User: The target is a bacterial ester cyclase, with this sequence: MTDGTLQATGVNEQDLATLNTFYKAFAGHPDLLDDCVTADWQDIPLAPDQEPGREGAKPLISGFSAVFADLKIEIIEMIGMPGKIAVRGVMTGRHIGELFGVAPTGKSFSLPIHEFHTIENGRLTQTWHMEDWLGWFAQMGAWPLSK
The starting minibinder is: MKEYTEEELREYKESGMFSLNDALRFAEKLKKVEDEKIIEIIMFFILNKKATAKEAAKELGVDESEAEKAEEKYLEILKEVLEEN

Computed backbone of the complex, before any changes:
């Protein structure tokens, strides 16, 4: 019996390993994307200035790692079927660098993440994602300022 | 491009997640609001997505009419952001 076991209903062992690697990659290990997504993987939608594909996401991951101390992504729930996996997760960290015009606040944050992935042969091909970024700005008590 | 009804906007407000691009556009529109009290009440709604204007007014110690104005402004900005995509 194990407490804390991720609930991964309908997700086979290979796909679970892929998703675990993917969220480790986004928690500050960009080269792990080479092991879990296809080269032309679609990150939908793209962040501002993000180039498409696997290689386009690596600078984004590195950028977040530079401004968020103690960055972690926890999978809360995973439900899937062959080729399709839904994840409810949370990103946590501490805001220590300038991001989107917001000077470092030093505050810890919790960023809910809802994602839907397509997967083929153990590699992600698409990720549709939404996060509570408005909640993030409100948690920081700050908003992007021009100048 | 979808037009959003007030009811759909309220449902989105209660459950909504934004892409980073949409959140940044929301923030840009929000900072143009001149009344800082309205901004503070909107921030409360962002952190308390299921709160009513009456609950916000009680929690923040503001007039219910001011909280209603803030909610209207919030929904207006939300509509603008969602319809621009």
């Amino acid at each position: 019996m194990t407490d804390g076991t991720l609930q991964a209903t309908g997700v086979n062992e290979q796909d679970l390993a892929t998703l675990n690697t993917f969220y480790k990659a986004f928690a500050g290990h960009p080269d792990l994307l080479d092991d879990c997504v296809t080269a032309d993987w679609q990150d939908i939608p793209l962040a501002p200035d993000q180039e498409p594909g696997r290689e386009g996401a690596k600078p984004l991951i590195s950028g977040f790692s530079a401004v968020f101390a103690d960055l972690k992504i926890e999978i809360i729930e995973m439900i899937g079927m062959p080729g399709k996996i839904a994840v409810r997760g949370v990103m946590t960290g501490r805001h220590i660098g300038e991001l989107f015009g917001v000077a470092p606040t030093g505050k810890s944050f919790s960023l809910p993440i809802h994602e839907f992935h397509t997967i083929e042969n153990g590699r992600l091909t698409q990720t549709w994602h939404m996060e509570d970024w408005l909640g993030w700005f409100a948690q920081m008590g700050a908003w992007p300022l021009s100048k | 491009m979808k037009e959003y009804t007030e009811e759909e906007l309220r449902e989105y407000k209660e459950s909504g997640m934004f892409s980073l691009n949409d959140a940044l556009r929301f923030a840009e529109k929000l900072k143009k609001v001149e009344d800082e009290k309205i901004i503070e009440i909107i921030m409360f709604f962002i952190l308390n997505k299921k709160a009513t204007a009456k609950e916000a007014a009680k929690e923040l110690g503001v007039d219910e009419s001011e909280a209603e104005k803030a909610e209207e402004k919030y929904l207006e900005i939300l509509k603008e952001v969602l319809e621009e995509n």
Where do they meet?

Expert: All structures and binding effects here are computed predictions, which experiments might contradict. The binder covers a largely nonpolar site around target W133, L134, F137, A138 and W143. In a binder loop, M17 lies against target P112, H114 and M130 through D132, while F18 makes a backbone-to-backbone hydrogen bond with target E131. The binder's second helix runs from target P48 and F100 to W143, presenting L20, N21, A23, L24, F26, A27 and L30. Its third helix adds M43, I46 and L47, and just beyond them K49 forms a salt bridge with target D132.

User: Classify the predicted effect of the binder substitutions M17D+N21I on affinity: enhancing, neutral or detrimental?

Expert: Neutral, so the starting design remains the baseline. D17 keeps contact with target M130 and exchanges methionine's wider packing for a hydrogen bond to H114. I21 still meets target P48 but loses asparagine's hydrogen bond to the L46 backbone. Gains and losses may cancel.

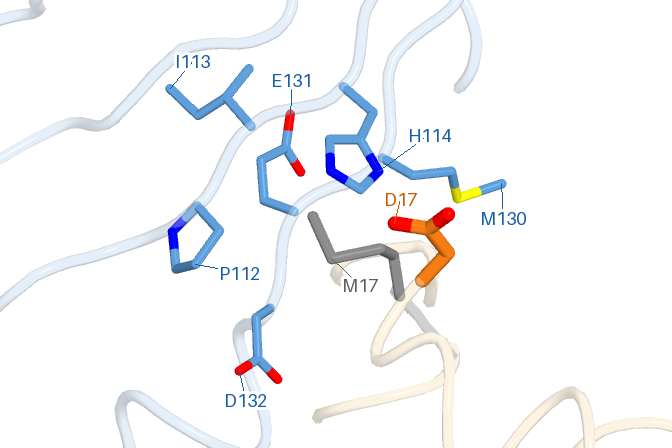
M17D is shown with target P112, I113, H114, M130, E131 and D132, with the old side chain gray, the new one orange and the target residues blue. In every panel, a dashed line is a polar contact in that particular model; the text counts only contacts that most of the models share.

User: Does G16N+A23M weaken binding?

Expert: Yes, it is predicted to, and the mutant cannot be placed reliably. In the baseline, loop residue G16 grazes target D132, and helical A23 sits against target W133 and L134. Methionine may be too long for that space, though losing the flexible glycine could also matter.

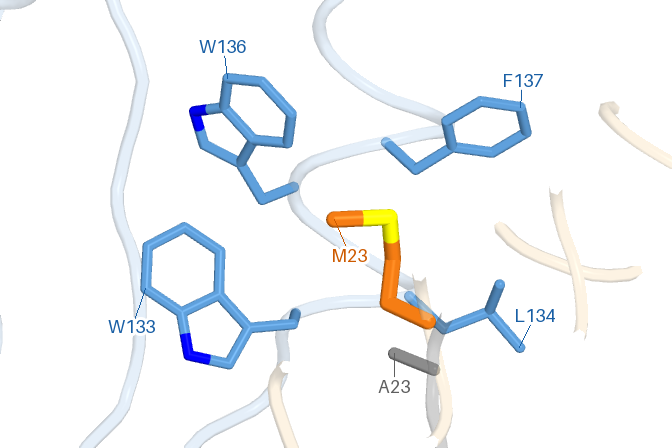
A23M is shown with target W133, L134, W136 and F137.

User: Does the M43V mutant enhance binding?

Expert: No, predicted binding is unaltered, and the baseline stays. From the third helix, methionine reaches target G141 and W143. The shorter valine keeps only W143, which suggests the G141 contact is dispensable.

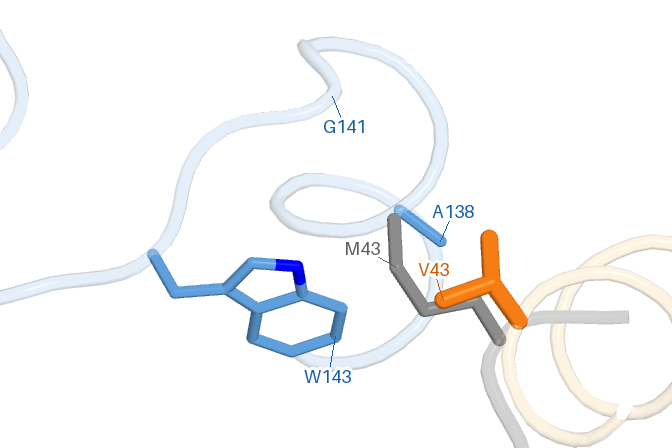
M43V appears beside target A138, G141 and W143.

User: If M17V were the only difference from the baseline, would binding remain the same?

Expert: No, it would be expected to decrease, and no dependable bound structure emerges. Methionine's long, flexible side chain spans target P112, H114 and M130, a reach that the short, branched valine probably lacks. Nor can valine offer the hydrogen bond that aspartate makes here.

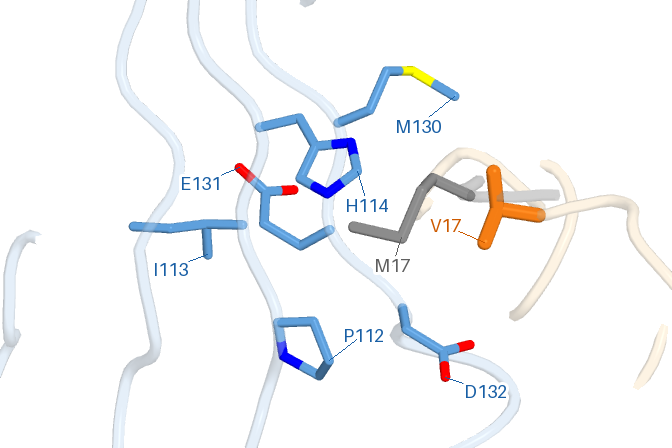
M17V is drawn with target P112, H114, M130 and their neighbours.

User: Is K31Y predicted to be enhancing, neutral or detrimental?

Expert: Neutral, so it is not kept. Late in the second helix, lysine only brushes target L145 and S146. Tyrosine rests more fully against L145, but extra contact at this edge of the site appears to add little.

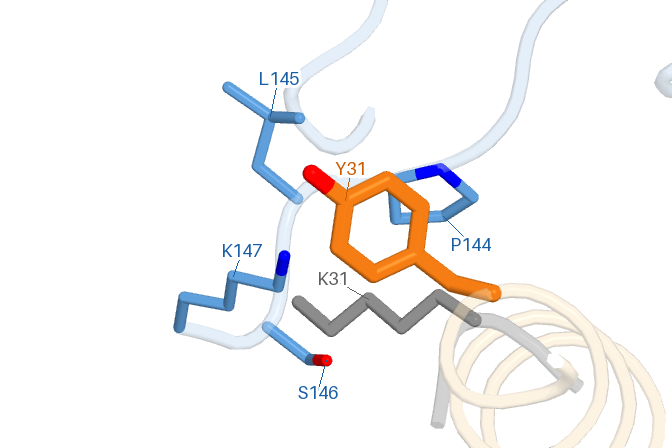
K31Y is shown near target P144, L145, S146 and K147.

User: Does A23T weaken binding?

Expert: No, modelled binding looks unaffected, and alanine stays. Threonine preserves the contacts with target W133 and L134 and adds F137. There seems to be room for a slightly larger side chain, without any evident benefit.

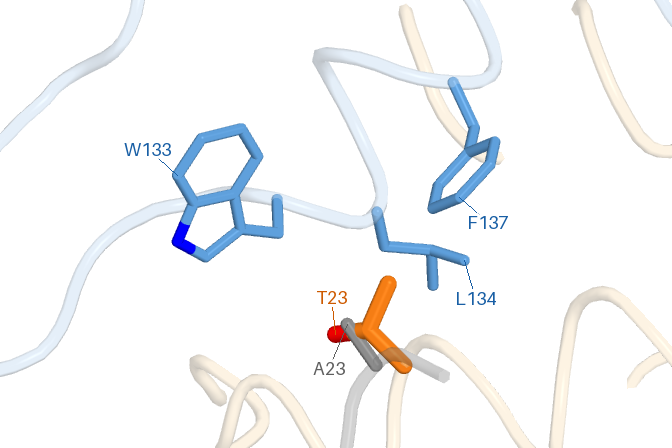
A23T appears with target W133, L134 and F137.

User: Does the N21V+A23Y mutant enhance binding?

Expert: No, it reduces predicted binding and leaves the binder's placement uncertain. Valine cannot make N21's side-chain hydrogen bond to target L46, and a tyrosine ring may crowd target W133 and L134. Crowding seems the likelier cause, since the N21I-containing mutant tolerates losing that bond, but neither substitution is tested alone.

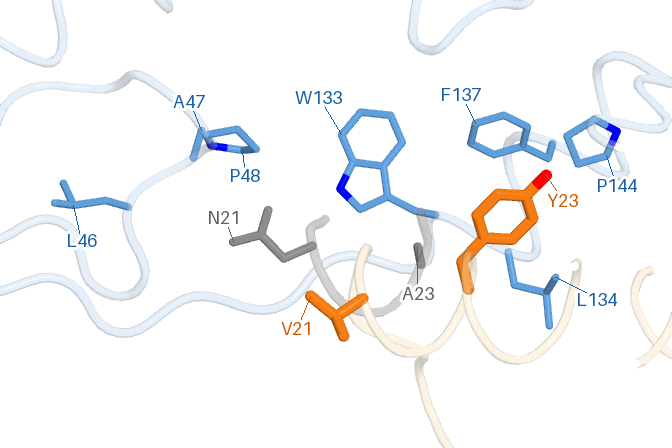
N21V+A23Y is shown with target residues including L46, P48, W133, L134 and F137.

User: If L47Y were the only change, would binding remain the same?

Expert: No, it would be expected to increase, and this mutant becomes the baseline. Leucine on the third helix touches target A138. Tyrosine lies against both A138 and Q139 and hydrogen bonds to their backbone. Its longer reach and hydroxyl group plausibly suit the exposed backbone at the end of this target helix.

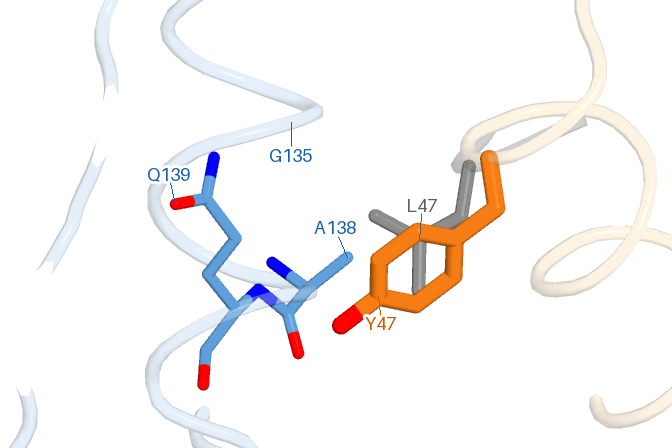
L47Y is drawn beside target G135, A138 and Q139.

User: How would you classify the effect of A23W+E28W on affinity?

Expert: Strongly detrimental in the prediction, with no trustworthy complex to inspect. Both positions are on the second helix, where E28 has no lasting target contact and A23 faces target W133 and L134. Tryptophan probably overfills alanine's space. All the mutants with a bulky residue at 23 fare poorly, although each carries a second substitution.

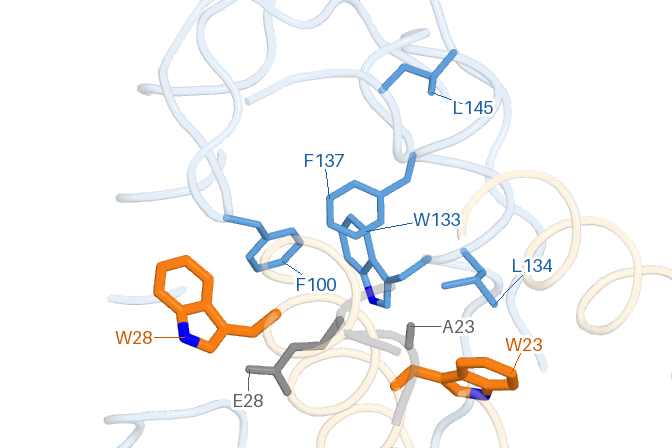
A23W+E28W is shown with target F100, W133, L134, F137 and L145.

User: Does L20Y weaken binding?

Expert: Yes, predicted binding falls steeply. Early in the second helix, leucine nestles among target P48, F100 and W133. Tyrosine is larger, more rigid and polar at its tip, so it may fit this nonpolar hollow badly. That inference rests on the old contacts, because the mutant's position is unresolved.

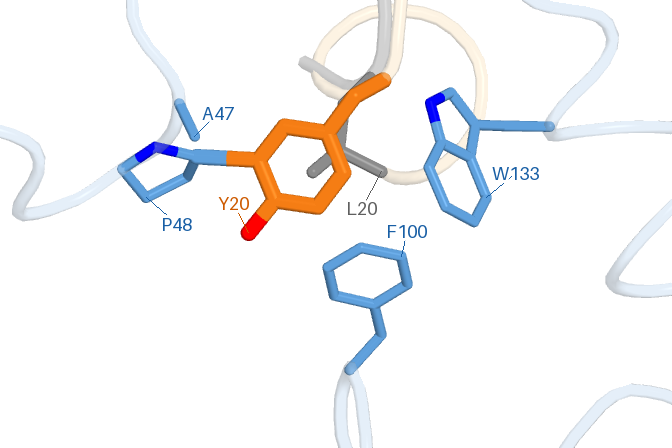
L20Y appears with target A47, P48, F100 and W133.

User: Does the F18L mutant enhance binding?

Expert: Yes, it greatly enhances predicted binding, and L18 joins Y47 in the baseline. Like phenylalanine, leucine touches target L134 and keeps the loop's backbone hydrogen bond to target E131, while binder S19 loses contact with target M130. These contacts do not explain the gain. Perhaps the smaller side chain lets the loop settle with less strain.

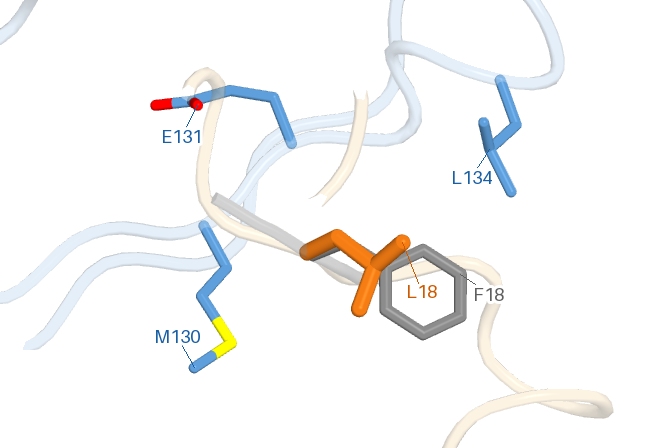
F18L is shown with target M130, E131 and L134.

User: With F26Y as the only difference from this baseline, would binding stay the same?

Expert: No, it would be expected to drop sharply. Either ring on the second helix meets target L134, but the mutant loses the backbone bond between binder L18 and target E131, even as binder I46 gains contact with target A138. Accommodating a hydroxyl in nonpolar surroundings may shift the binder enough to disturb its loop.

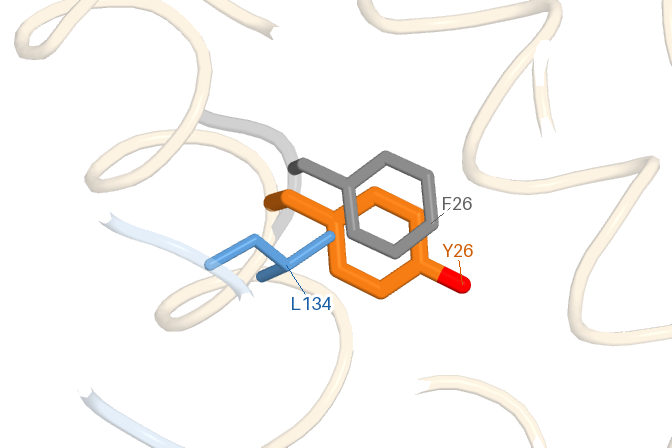
F26Y is drawn beside target L134.

User: Classify the predicted effect of G16E: enhancing, neutral or detrimental?

Expert: Strongly detrimental. Glycine skims target E131 and D132, whereas glutamate makes no stable contact. Binder L18 loses both its bond to target E131 and its packing against L134, although binder S19 and K31 pick up target M130 and P144, respectively. The loop may need glycine's backbone freedom, and repulsion from the two acidic target residues could add to the cost.

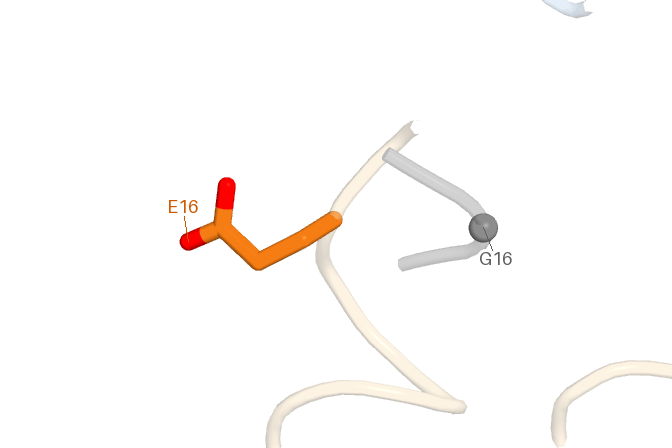
G16E is shown with the old binder laid onto the new pose and no target residue close enough to draw.

User: Does N21S+M43A weaken binding?

Expert: No, it strengthens predicted binding, and both substitutions enter the baseline. N21 rests on target P48, while serine only grazes L46 and P48. Likewise, M43 lies against target A138 and W143, while alanine scarcely reaches W143 and L145. Thinner contacts do not account for the improvement. Trimming the two helices might ease their fit, but neither substitution can be credited separately.

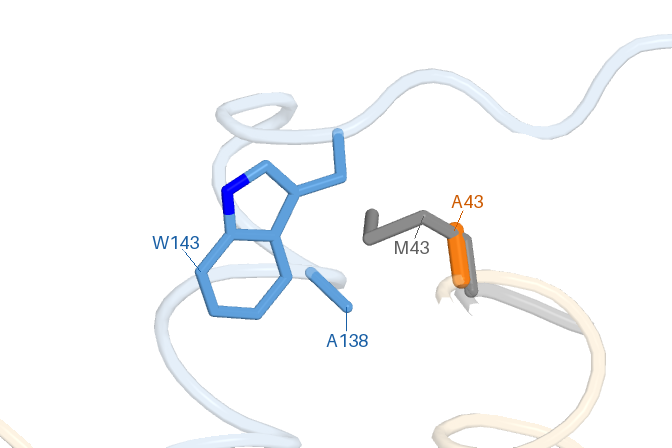
M43A, one of the two substitutions, is shown with target A138 and W143.

User: Does the A43V+Y47L mutant enhance binding?

Expert: Yes, it enhances computed binding and becomes the baseline. On the third helix, valine restores packing against target W143. Leucine retains target A138 but gives up tyrosine's hydrogen bond to that residue's backbone and its contact with L145. Better nonpolar packing at 43 may outweigh those losses, or tyrosine's earlier advantage may depend on its neighbours.

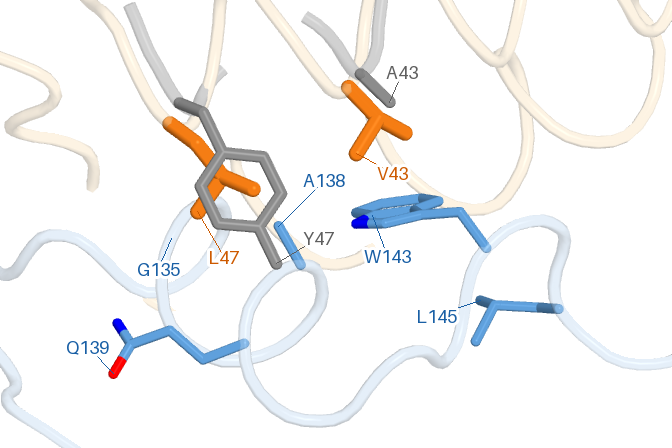
A43V+Y47L appears with target G135, A138, Q139, W143 and L145.

User: If G16S+V33A were the only difference, would binding remain the same?

Expert: No, it is predicted to decrease greatly. Both loop positions lose faint contacts, G16 with target E131 and D132, and V33 with target K147. Binder A27 and I46 gain target P144 and A138, respectively, but binder L18 again lets go of target E131 and L134. The resemblance to G16E points to the loss of glycine, even without added charge, though V33A may contribute.

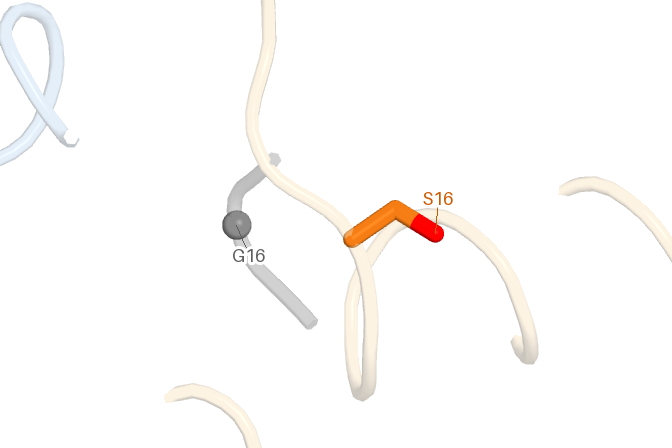
G16S is shown with the old binder overlaid on the new pose and no target residue near enough to include.

User: Is L18F enhancing, neutral or detrimental?

Expert: Strongly detrimental to predicted affinity. The restored phenylalanine still touches target L134, but the backbone hydrogen bond to target E131 disappears. This supports the idea that leucine lets the loop align more readily with the target's strand.

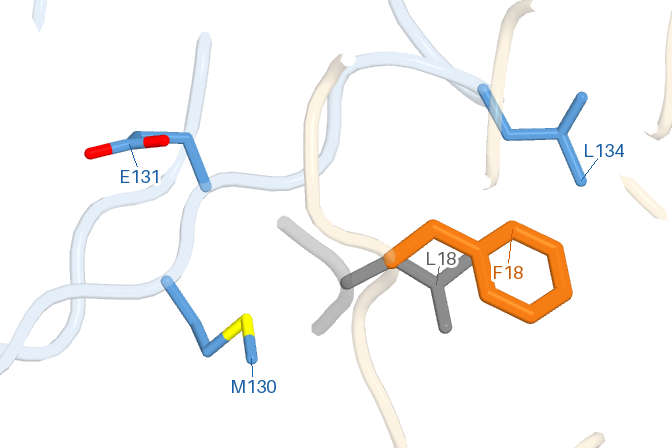
L18F is drawn with target M130, E131 and L134.

User: Does L24V weaken binding?

Expert: Yes, in the prediction it does. Leucine extends from the second helix to target F100 and F137, whereas valine only brushes F137. Binder A27 gains target P144, which apparently does not compensate. Valine is probably too short to fill the space by those aromatic rings.

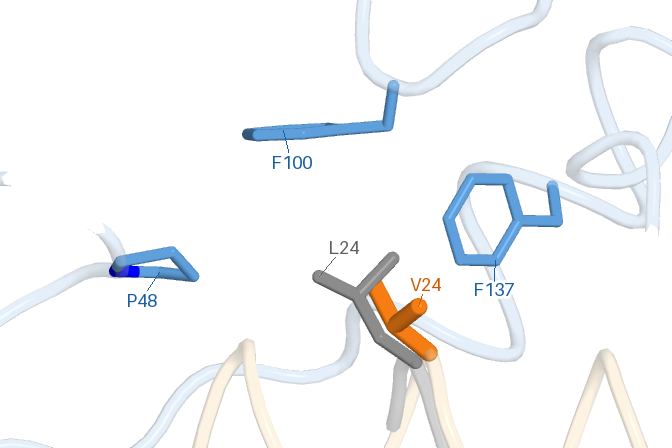
L24V is shown with target P48, F100 and F137.

User: Which design comes out best overall?

Expert: Relative to the start, it is F18L+N21S+M43V, with position 47 back to leucine. Its predicted binding is far better, and its interface is modelled with confidence.

Its sequence is: MKEYTEEELREYKESGMLSLSDALRFAEKLKKVEDEKIIEIIVFFILNKKATAKEAAKELGVDESEAEKAEEKYLEILKEVLEEN

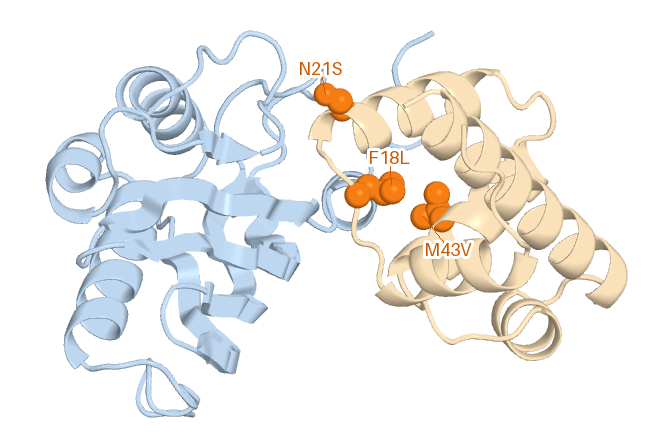
The whole final complex is shown with the target pale blue, the binder pale orange and the side chains that differ from the start as orange spheres.

User: What does this target want from a binder?

Expert: The predictions favor a loop that holds its backbone against target E131. That goes with glycine at binder position 16, a long methionine at 17 across target P112, H114 and M130, and leucine at 18 against target L134. Several of the largest setbacks share the loss of that backbone bond.

Along the second helix, they favor nonpolar side chains of closely matched size: L20 and L24 by the target's aromatic F100, W133 and F137, a small residue at 23, and F26 against target L134. Binder A27 and L30 cover target W143, and K49 pairs with target D132, though these positions are never varied. Serine at 21 and valine at 43 belong to the best combination without being shown to help alone, and position 47 can meet target A138 with leucine or tyrosine.

The predictions argue against replacing binder G16, putting valine at 17 or 24, restoring phenylalanine at 18, introducing tyrosine at 20 or 26, or placing a bulky side chain at 23.